The binder is aimed at a patch of an isochorismatase-like domain-containing protein where helices, strands and loops meet, presenting a mix of charged, polar and nonpolar side chains.

Target sequence: MSEQPQVLLVIDVQNGFVTPQSEHVVRPLENLQYEFDYVIFTKFYNPDPSPFRKFIGFDRMKQHSAQTDLALQPRDDAVIISRPIYSGVTEALLVRLKTWGMREVFIAGMATDSSVLKTAIDLFELNIRPWVLQDLCASDKGGDFHDAGLKILGNMIGPQHIINSCGPEADVAKR

Starting binder, a 65-residue minibinder: MKKKRKKKRKRKSLKKKLKQPLMTLEQLIKILMSGKTDPSEREQLIEEIIQAIKEIIKVIKEMKK

A model of the two together, with the target as the first chain:
């Protein structure tokens, strides 16, 4: 009878990850957030020291830098979660999903091949159904990394859970 | 849908509107008090608690109107 509430999880749409290859998701996500009952934005930050700096030489997204700022305006009631790891599945996220009674999550943002991928797999392993909005995911490393991320996601969480944000597929996900 | 236009907007009692943010706050405090939280995550957990408190304050301010 009443519509099942829906949560949108927007992964790391931050100034430091916006490139010509990824910028196309920013404005659509800023608009899409109003279609959901709940919205969570994650922010990555890179502390000193970190495995990102030590193991792969990634020194960007320093804590408190302008690079970490969201590249869009979150709605007033959005939950914002900062963390220094790939996965968006933190204790804070799980508390929110539990208190809202959420058994599935719609996922978008950056990067398809890293934080989006890790987050979707972690939700899957916690028996929380992940719906990846492929048209609103991007990689700052470009389309090849994005496509690779989607291929791996399809294999790991099921290709039926890779959907588009517009049209019947989003509504089908509610089943 | 048009009939739902006049559907009563359930004006949730103060108690109902506070349920989710109070549950969120309670759970976050339990995690913080467990002593099992990685020190690197403590600051973020406190920020989440602050967010839940702001949600509660917002509901109370709406009641004053």
């Amino acid at each position: 009878m009443s519509e099942q509430p829906q949560v949108l999880l927007v992964i790391d749409v931050q100034n430091g990850f916006v490139t010509p290859q990824s910028e196309h998701v920013v404005r659509p996500l800023e608009n899409l957030q109003y279609e959901f009952d709940y919205v969570i934005f994650t922010k990555f930050y890179n502390p000193d020291p970190s495995p990102f700096r030590k193991f792969i030489g990634f020194d960007r997204m320093k804590q408190h830098s302008a690079q970490t700022d969201l590249a869009l305006q979150p709605r007033d009631d959005a939950v914002i979660i900062s963390r220094p790891i790939y996965s968006g599945v933190t204790e804070a996220l799980l508390v929110r999903l539990k208190t809202w009674g959420m058994r599935e999550v719609f996922i978008a943002g950056m990067a398809t091949d890293s934080s989006v991928l890790k987050t979707a797999i972690d939700l899957f392993e916690l028996n929380i159904r992940p719906w990846v909005l492929q048209d609103l995911c991007a990689s700052d490393k470009g389309g090849d990394f994005h496509d690779a991320g989607l291929k791996i996601l399809g294999n790991m969480i099921g290709p039926q859970h890779i959907i588009n944000s517009c049209g019947p597929e989003a509504d089908v996900a509610k089943r | 849908m048009k009939k739902k236009r006049k559907k009563k907007r359930k004006r949730k009692s103060l108690k109902k509107k506070l349920k989710q943010p109070l549950m969120t706050l309670e759970q976050l405090i339990k995690i913080l008090m467990s002593g099992k939280t990685d020190p690197s995550e403590r600051e973020q957990l406190i920020e989440e608690i602050i967010q839940a408190i702001k949600e509660i304050i917002k509901v109370i301010k709406e009641m004053k109107k």

All structures and outcomes here are computed predictions, untested by experiment. Each mutant is built from the running best and compared with it. Replacements are always in the binder, and the starting design has no reliable placement on the target.

## Mutant 1

What happens with I31N in helix 1 and E55K in helix 2?

Result: The predicted effect is negative, and the start remains the running best. Neither design docks reliably, so contacts cannot explain the difference.

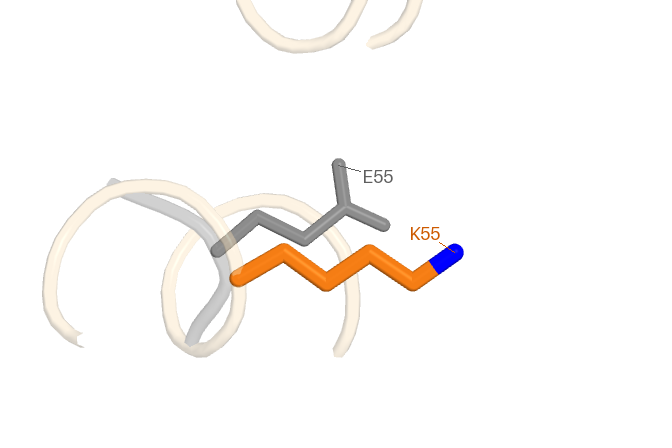
E55K, with no target residue near enough to draw; close-ups show old side chains in gray, new ones in orange and target residues in blue. These views use one predicted model apiece and draw its polar contacts as dashes; the text follows the consensus of the predictions, so the two can differ.

## Mutant 2

What do Q27E in helix 1 and E48Q in helix 2 do?

Result: They bring a large predicted gain, and both carry forward. The binder now has a defined position. E27 rests against target V95 and K98, forming a salt bridge with the lysine. Q48 lies against target A92 and hydrogen-bonds to the I80 backbone. Acid facing lysine and amide facing backbone are both plausible matches, though their shares cannot be separated.

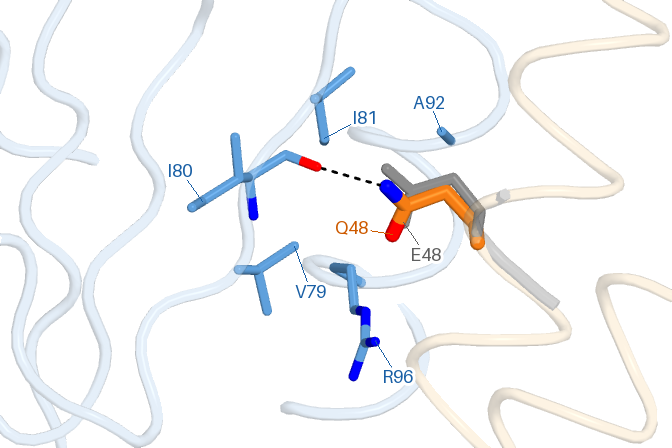
E48Q beside target V79, I80, I81, A92 and R96.

## Mutant 3

How does the binder fare with R9Y in its N-terminal loop and P21A in helix 1?

Result: The modelled interaction gets stronger, making this the running best. Neither position holds a steady contact before or after. The binder shifts: its T24 meets target V95, and its E41 leaves target T90 and E91. Separating the two acids may help, as may removing a helix-disrupting proline.

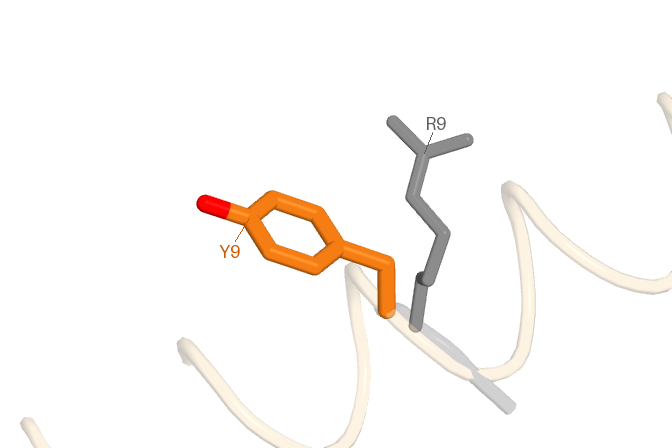
R9Y, with no target residue within drawing range.

## Mutant 4

What follows from Q51N and E55P, both in helix 2?

Result: The pair is predicted to destabilize the complex greatly and is dropped. The shorter N51 loses the hydrogen bond to the backbone of target I80, and P55 gives up the salt bridge with target R96. Proline may also distort the helix.

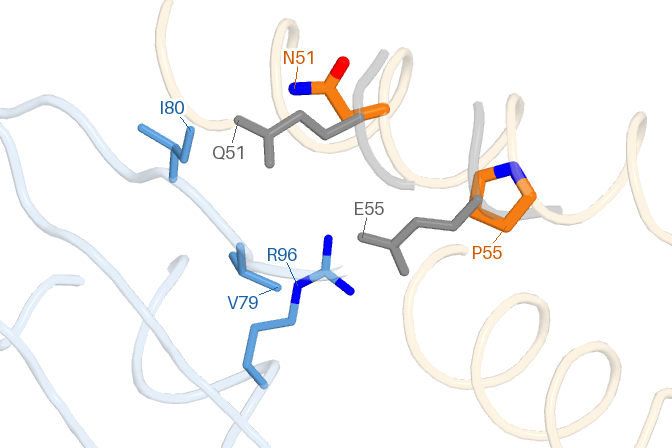
Q51N and E55P near target V79, I80 and R96.

## Mutant 5

What about Q20I in helix 1 with Q44W in helix 2?

Result: A large predicted loss leaves the running best in place. Q20 hydrogen-bonds to target Y38 and rests on W100, whereas I20 meets only target T99. W44 trades a hydrogen bond to target Y45 for a graze of S82. Losing either polar contact could be responsible.

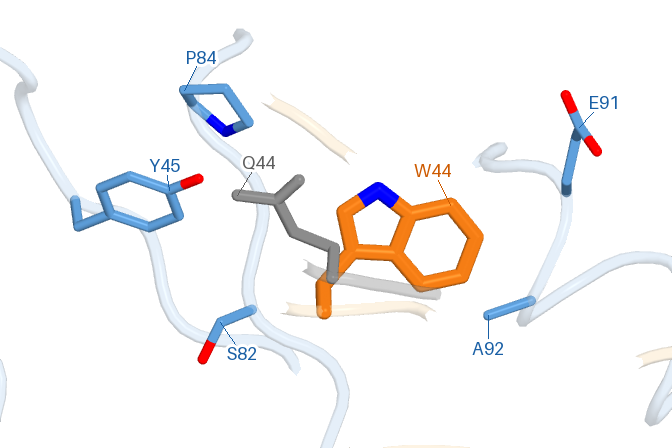
Q44W among target Y45, S82, P84, E91 and A92.

## Mutant 6

How do Q48N and K58R, both in helix 2, compare?

Result: The predicted interaction is essentially unchanged, and neither is kept. N48 stays against target A92 but loses the I80 backbone bond. R58 brushes target D76, as the lysine does, and also D77. The lost bond may be dispensable, or offset by new contacts such as binder K17's salt bridge to target D77.

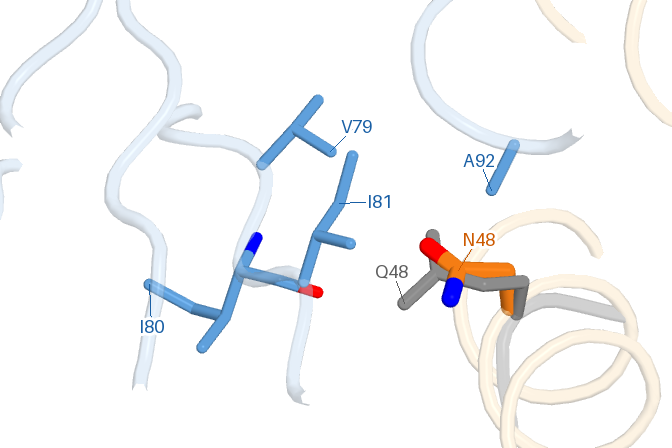
Q48N beside target V79, I80, I81 and A92.

## Mutant 7

What comes of Q20M in helix 1 and E43A in helix 2?

Result: The modelled interaction gets weaker, so the running best stands. M20 lies against target T99 and W100 but lacks the Y38 hydrogen bond, and binder T24 loses target V95 and T99. Position 43 has no steady contact either way, which points tentatively to position 20.

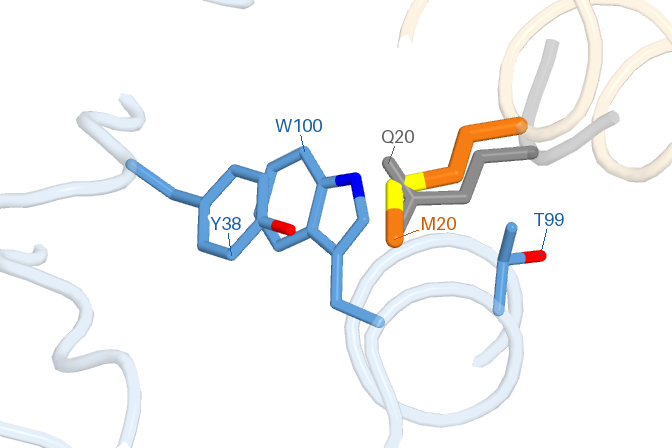
Q20M near target Y38, T99 and W100.

## Mutant 8

What is the effect of Q51L and A52G in helix 2?

Result: The predicted effect is negative, and both are discarded. Leucine's side chain cannot hydrogen-bond to the backbone of target I80 and only skims that residue. G52 loses a light touch on target R96, and the binder shifts. Glycine may also loosen the helix.

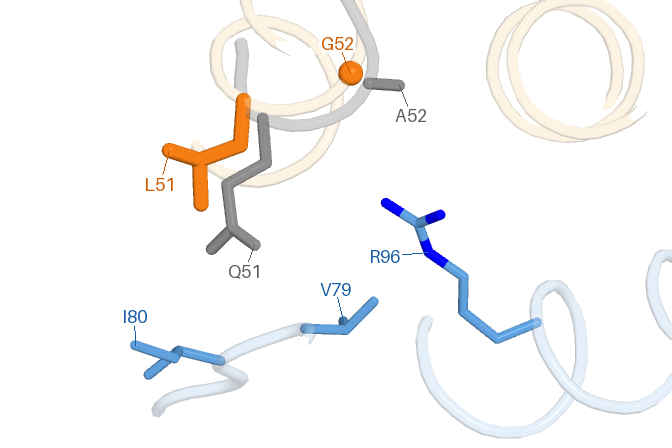
Q51L and A52G with target V79, I80 and R96.

## Mutant 9

Where do Q20S in helix 1 and E55N in helix 2 lead?

Result: The predicted loss is large, and neither stays. Serine is polar but apparently too short to reach target Y38, and it just grazes T99 and W100. Neutral N55 loses the salt bridge to target R96, and the binder moves.

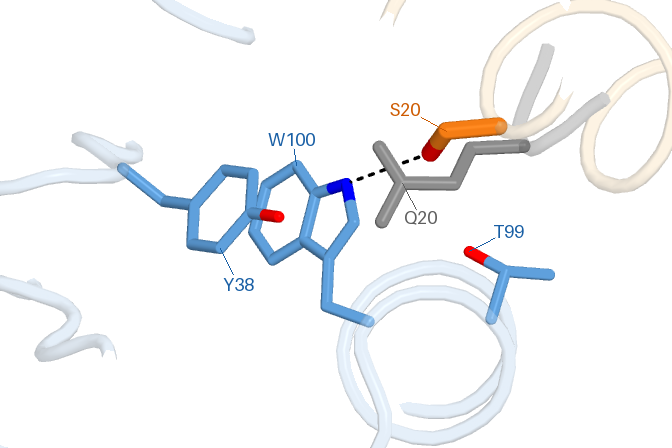
Q20S near target Y38, T99 and W100.

## Mutant 10

What happens with K12V in the loop and S40D in helix 2?

Result: They are predicted to stabilize the complex greatly, and this becomes the running best. V12 rests on target Y38, where lysine has no steady contact. Position 40 makes none before or after. Binder K8 gains hydrogen bonds to target Q6 and the Y34 backbone and settles against E35. Valine against the aromatic ring may anchor the loop, although D40 could contribute indirectly.

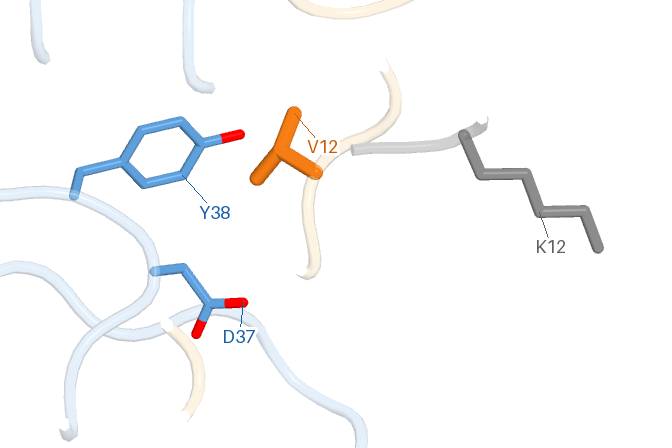
K12V beside target D37 and Y38.

## Mutant 11

What do R11Y in the loop and K58A in helix 2 change?

Result: They give a predicted loss and are set aside. R11 forms a salt bridge with target D37 and a hydrogen bond to the S2 backbone, while K58 now bonds to both the side chain and backbone of target D76. Neither replacement keeps a steady contact, suggesting that these acids favor positive partners.

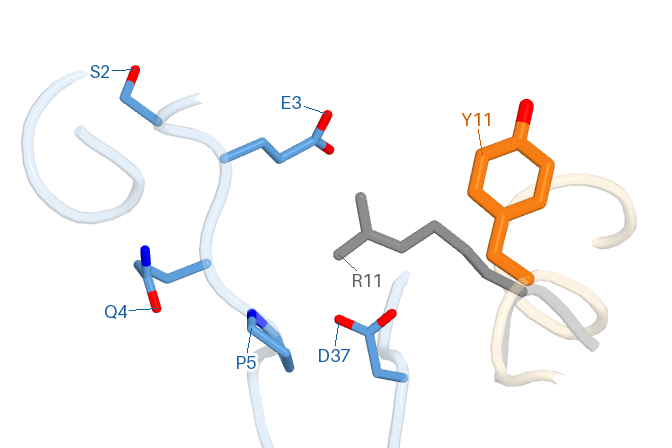
R11Y near target S2, E3, Q4, P5 and D37.

## Mutant 12

How does Y9F in the loop fare together with Q20I in helix 1?

Result: The modelled interaction gets much weaker, and the running best holds. Y9 by now lies against target Y34, R75 and D77, hydrogen-bonding to D76 and, backbone to backbone, to Y34. F9 lacks the hydroxyl and only rests on Y34. I20 again loses target Y38, so either replacement could be costly.

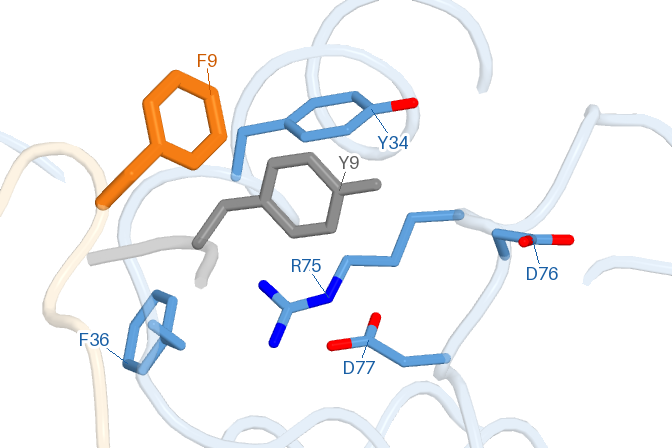
Y9F among target Y34, F36, R75, D76 and D77.

## Mutant 13

What about R5F and R11K, both in the loop?

Result: The predicted effect is strongly negative, so neither carries forward. R5 hydrogen-bonds to target Q6 and holds E35 through packing, a backbone hydrogen bond and a salt bridge; F5 merely brushes E35. K11 keeps its charge yet loses target S2 and D37, hinting that arginine's reach and hydrogen-bonding head matter.

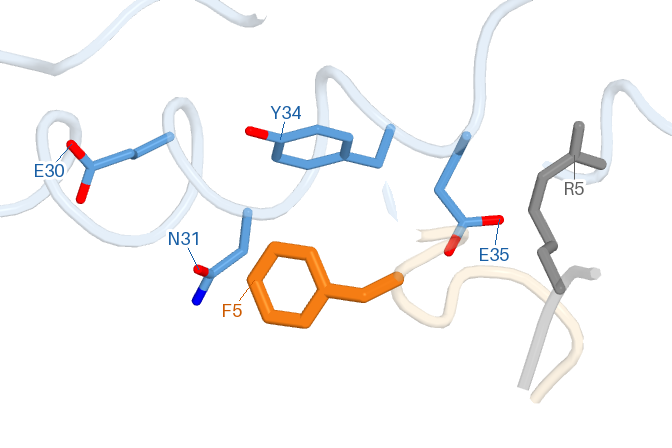
R5F near target E30, N31, Y34 and E35.

## Mutant 14

What follows from the loop replacements R5H and Y9K?

Result: This mutant is predicted to destabilize the complex and is dropped. Histidine, shorter than arginine and mostly neutral, gives up R5's bonds and only grazes target N31 and E35. K9 keeps none of tyrosine's contacts, so positive charge seems a poor substitute for the ring, despite the target acids around that site.

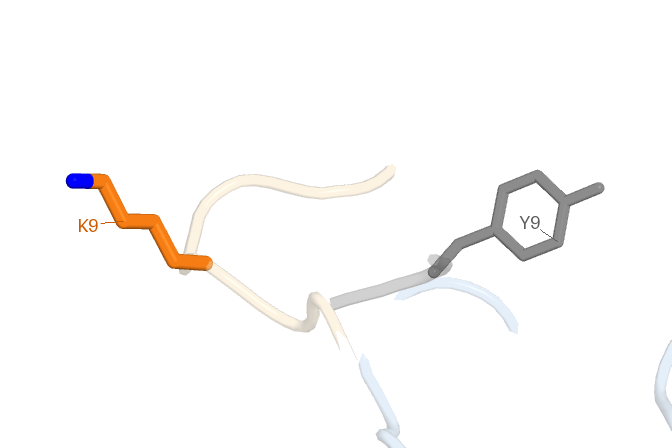
Y9K, with no target residue close enough to show.

## Mutant 15

What comes of Q20I and T24S in helix 1?

Result: A large predicted loss rules them out. I20 still lies against target Y38 and W100, but without the hydrogen bond. S24 retains target R96 and the T99 hydrogen bond but loses V95, probably for want of threonine's methyl. Every replacement at position 20 loses the Y38 bond and accompanies a predicted loss, though none comes alone.

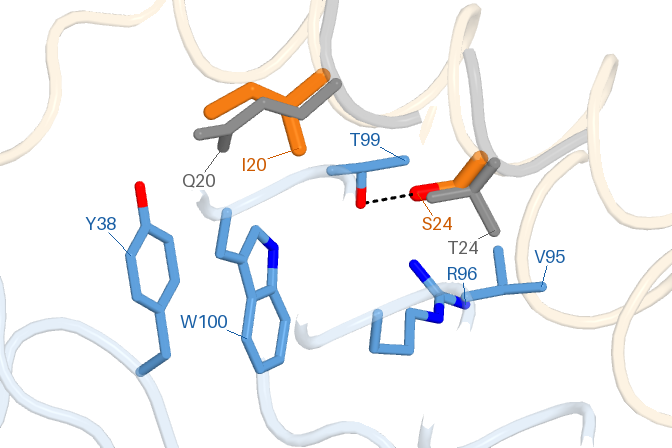
Q20I and T24S with target Y38, V95, R96, T99 and W100.

## Mutant 16

How do K16R in helix 1 and E47F in helix 2 perform?

Result: The modelled interaction weakens, and the running best stays. Both positions are marginal: R16 adds light touches on target P5 and W100 to that on Y38, and position 47 skims target I80 instead of S82. These contacts explain little, but binder K8 and Y9 lose their backbone bonds to target Y34.

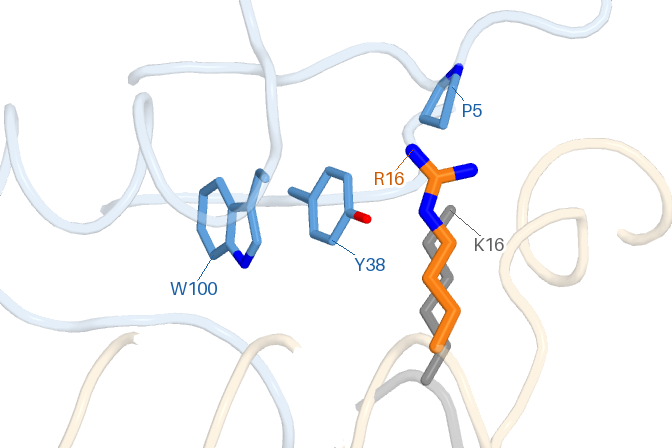
K16R near target P5, Y38 and W100.

## Mutant 17

What do Y9E in the loop and Q51N in helix 2 do?

Result: They are predicted to destabilize the complex substantially and are discarded. E9 has no steady contact, perhaps repelled by target D76 and D77. N51 again misses the backbone bond to target I80. The binder shifts, and its R5 loses the salt bridge to target E35.

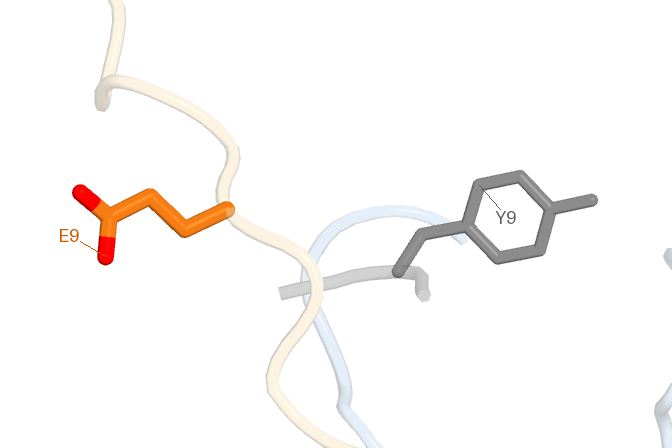
Y9E, with no target residue near enough to appear.

## Mutant 18

What happens with K7R in the loop and K17Q in helix 1?

Result: There is a predicted loss, and neither is retained. K7 lies against target Y34, which R7 only brushes, and uncharged Q17 loses the salt bridge to target D77. Binder K8 also loses its bonds to target Q6 and Y34, so even a conservative replacement may unsettle the loop.

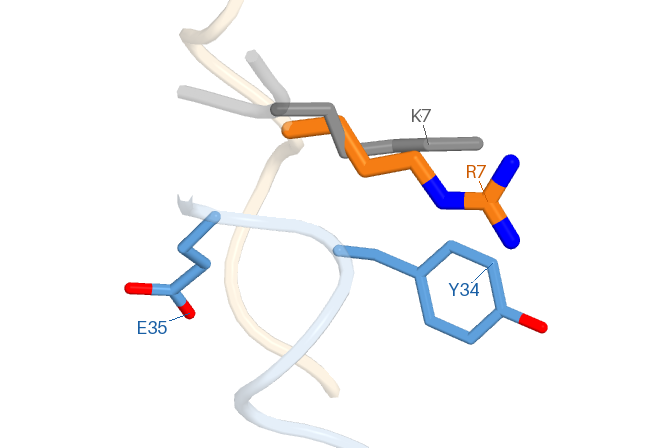
K7R beside target Y34 and E35.

## Mutant 19

Where do Q48M and A52M in helix 2 lead?

Result: The modelled interaction gets far weaker, and both are dropped. M48 keeps target A92 but loses the I80 backbone bond, while M52 presses on target R96, which alanine only grazes. Mutant 6 tolerates losing that bond, so added bulk may be the problem: the binder shifts, and its R5 loses the salt bridge to target E35.

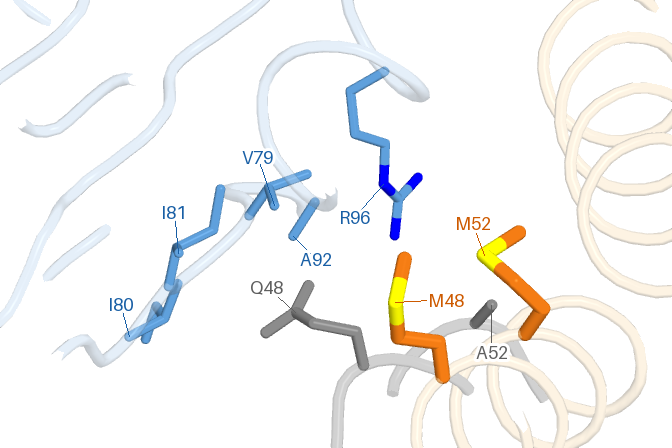
Q48M and A52M with target V79, I80, I81, A92 and R96.

## The final design

The overall best is mutant 10, carrying R9Y, K12V, P21A, Q27E, S40D and E48Q. It shows a large predicted gain over the start and a confidently modelled interface.

Final binder: MKKKRKKKYKRVSLKKKLKQALMTLEELIKILMSGKTDPDEREQLIEQIIQAIKEIIKVIKEMKK

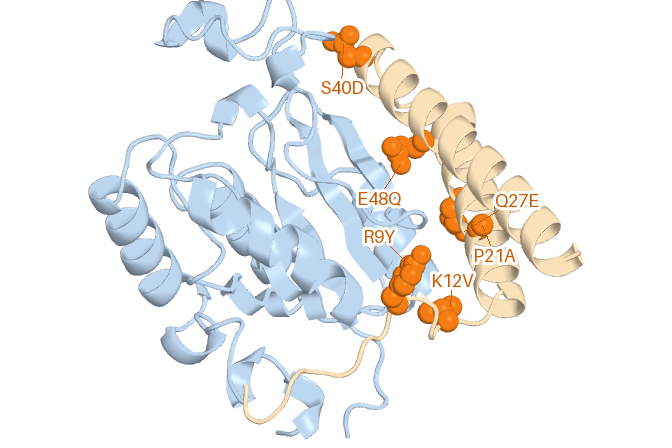
The whole final complex, with the target pale blue, the binder pale orange and side chains that differ from the start as orange spheres.

## What this target wants

Since replacements come in pairs, individual preferences are inferences. In the binder's loop, the predictions favor arginines at 5 and 11 for target E35 and D37, K7 and K8 alongside target Y34, tyrosine at 9 for target Y34 and D76, and a small nonpolar valine at 12 against target Y38.

In helix 1, they favor lysine at 17 for target D77, glutamine at 20 to hydrogen-bond with target Y38, threonine at 24 between target V95 and T99, and glutamate at 27 for target K98. Binder M23 and L28 add nonpolar contact with target T99 and V95, respectively.

In helix 2, they favor amides at 48 and 51 near the backbone of target I80, with glutamine's length seeming more important at 51. Glutamate at 55 complements target R96, and a positive side chain at 58 suits target D76.

The predictions disfavor removing these charges, exchanging the hydrogen-bonding side chains for nonpolar ones, shortening positions 20 or 51, putting a charge at 9, and adding proline, glycine or bulk around positions 52 to 55.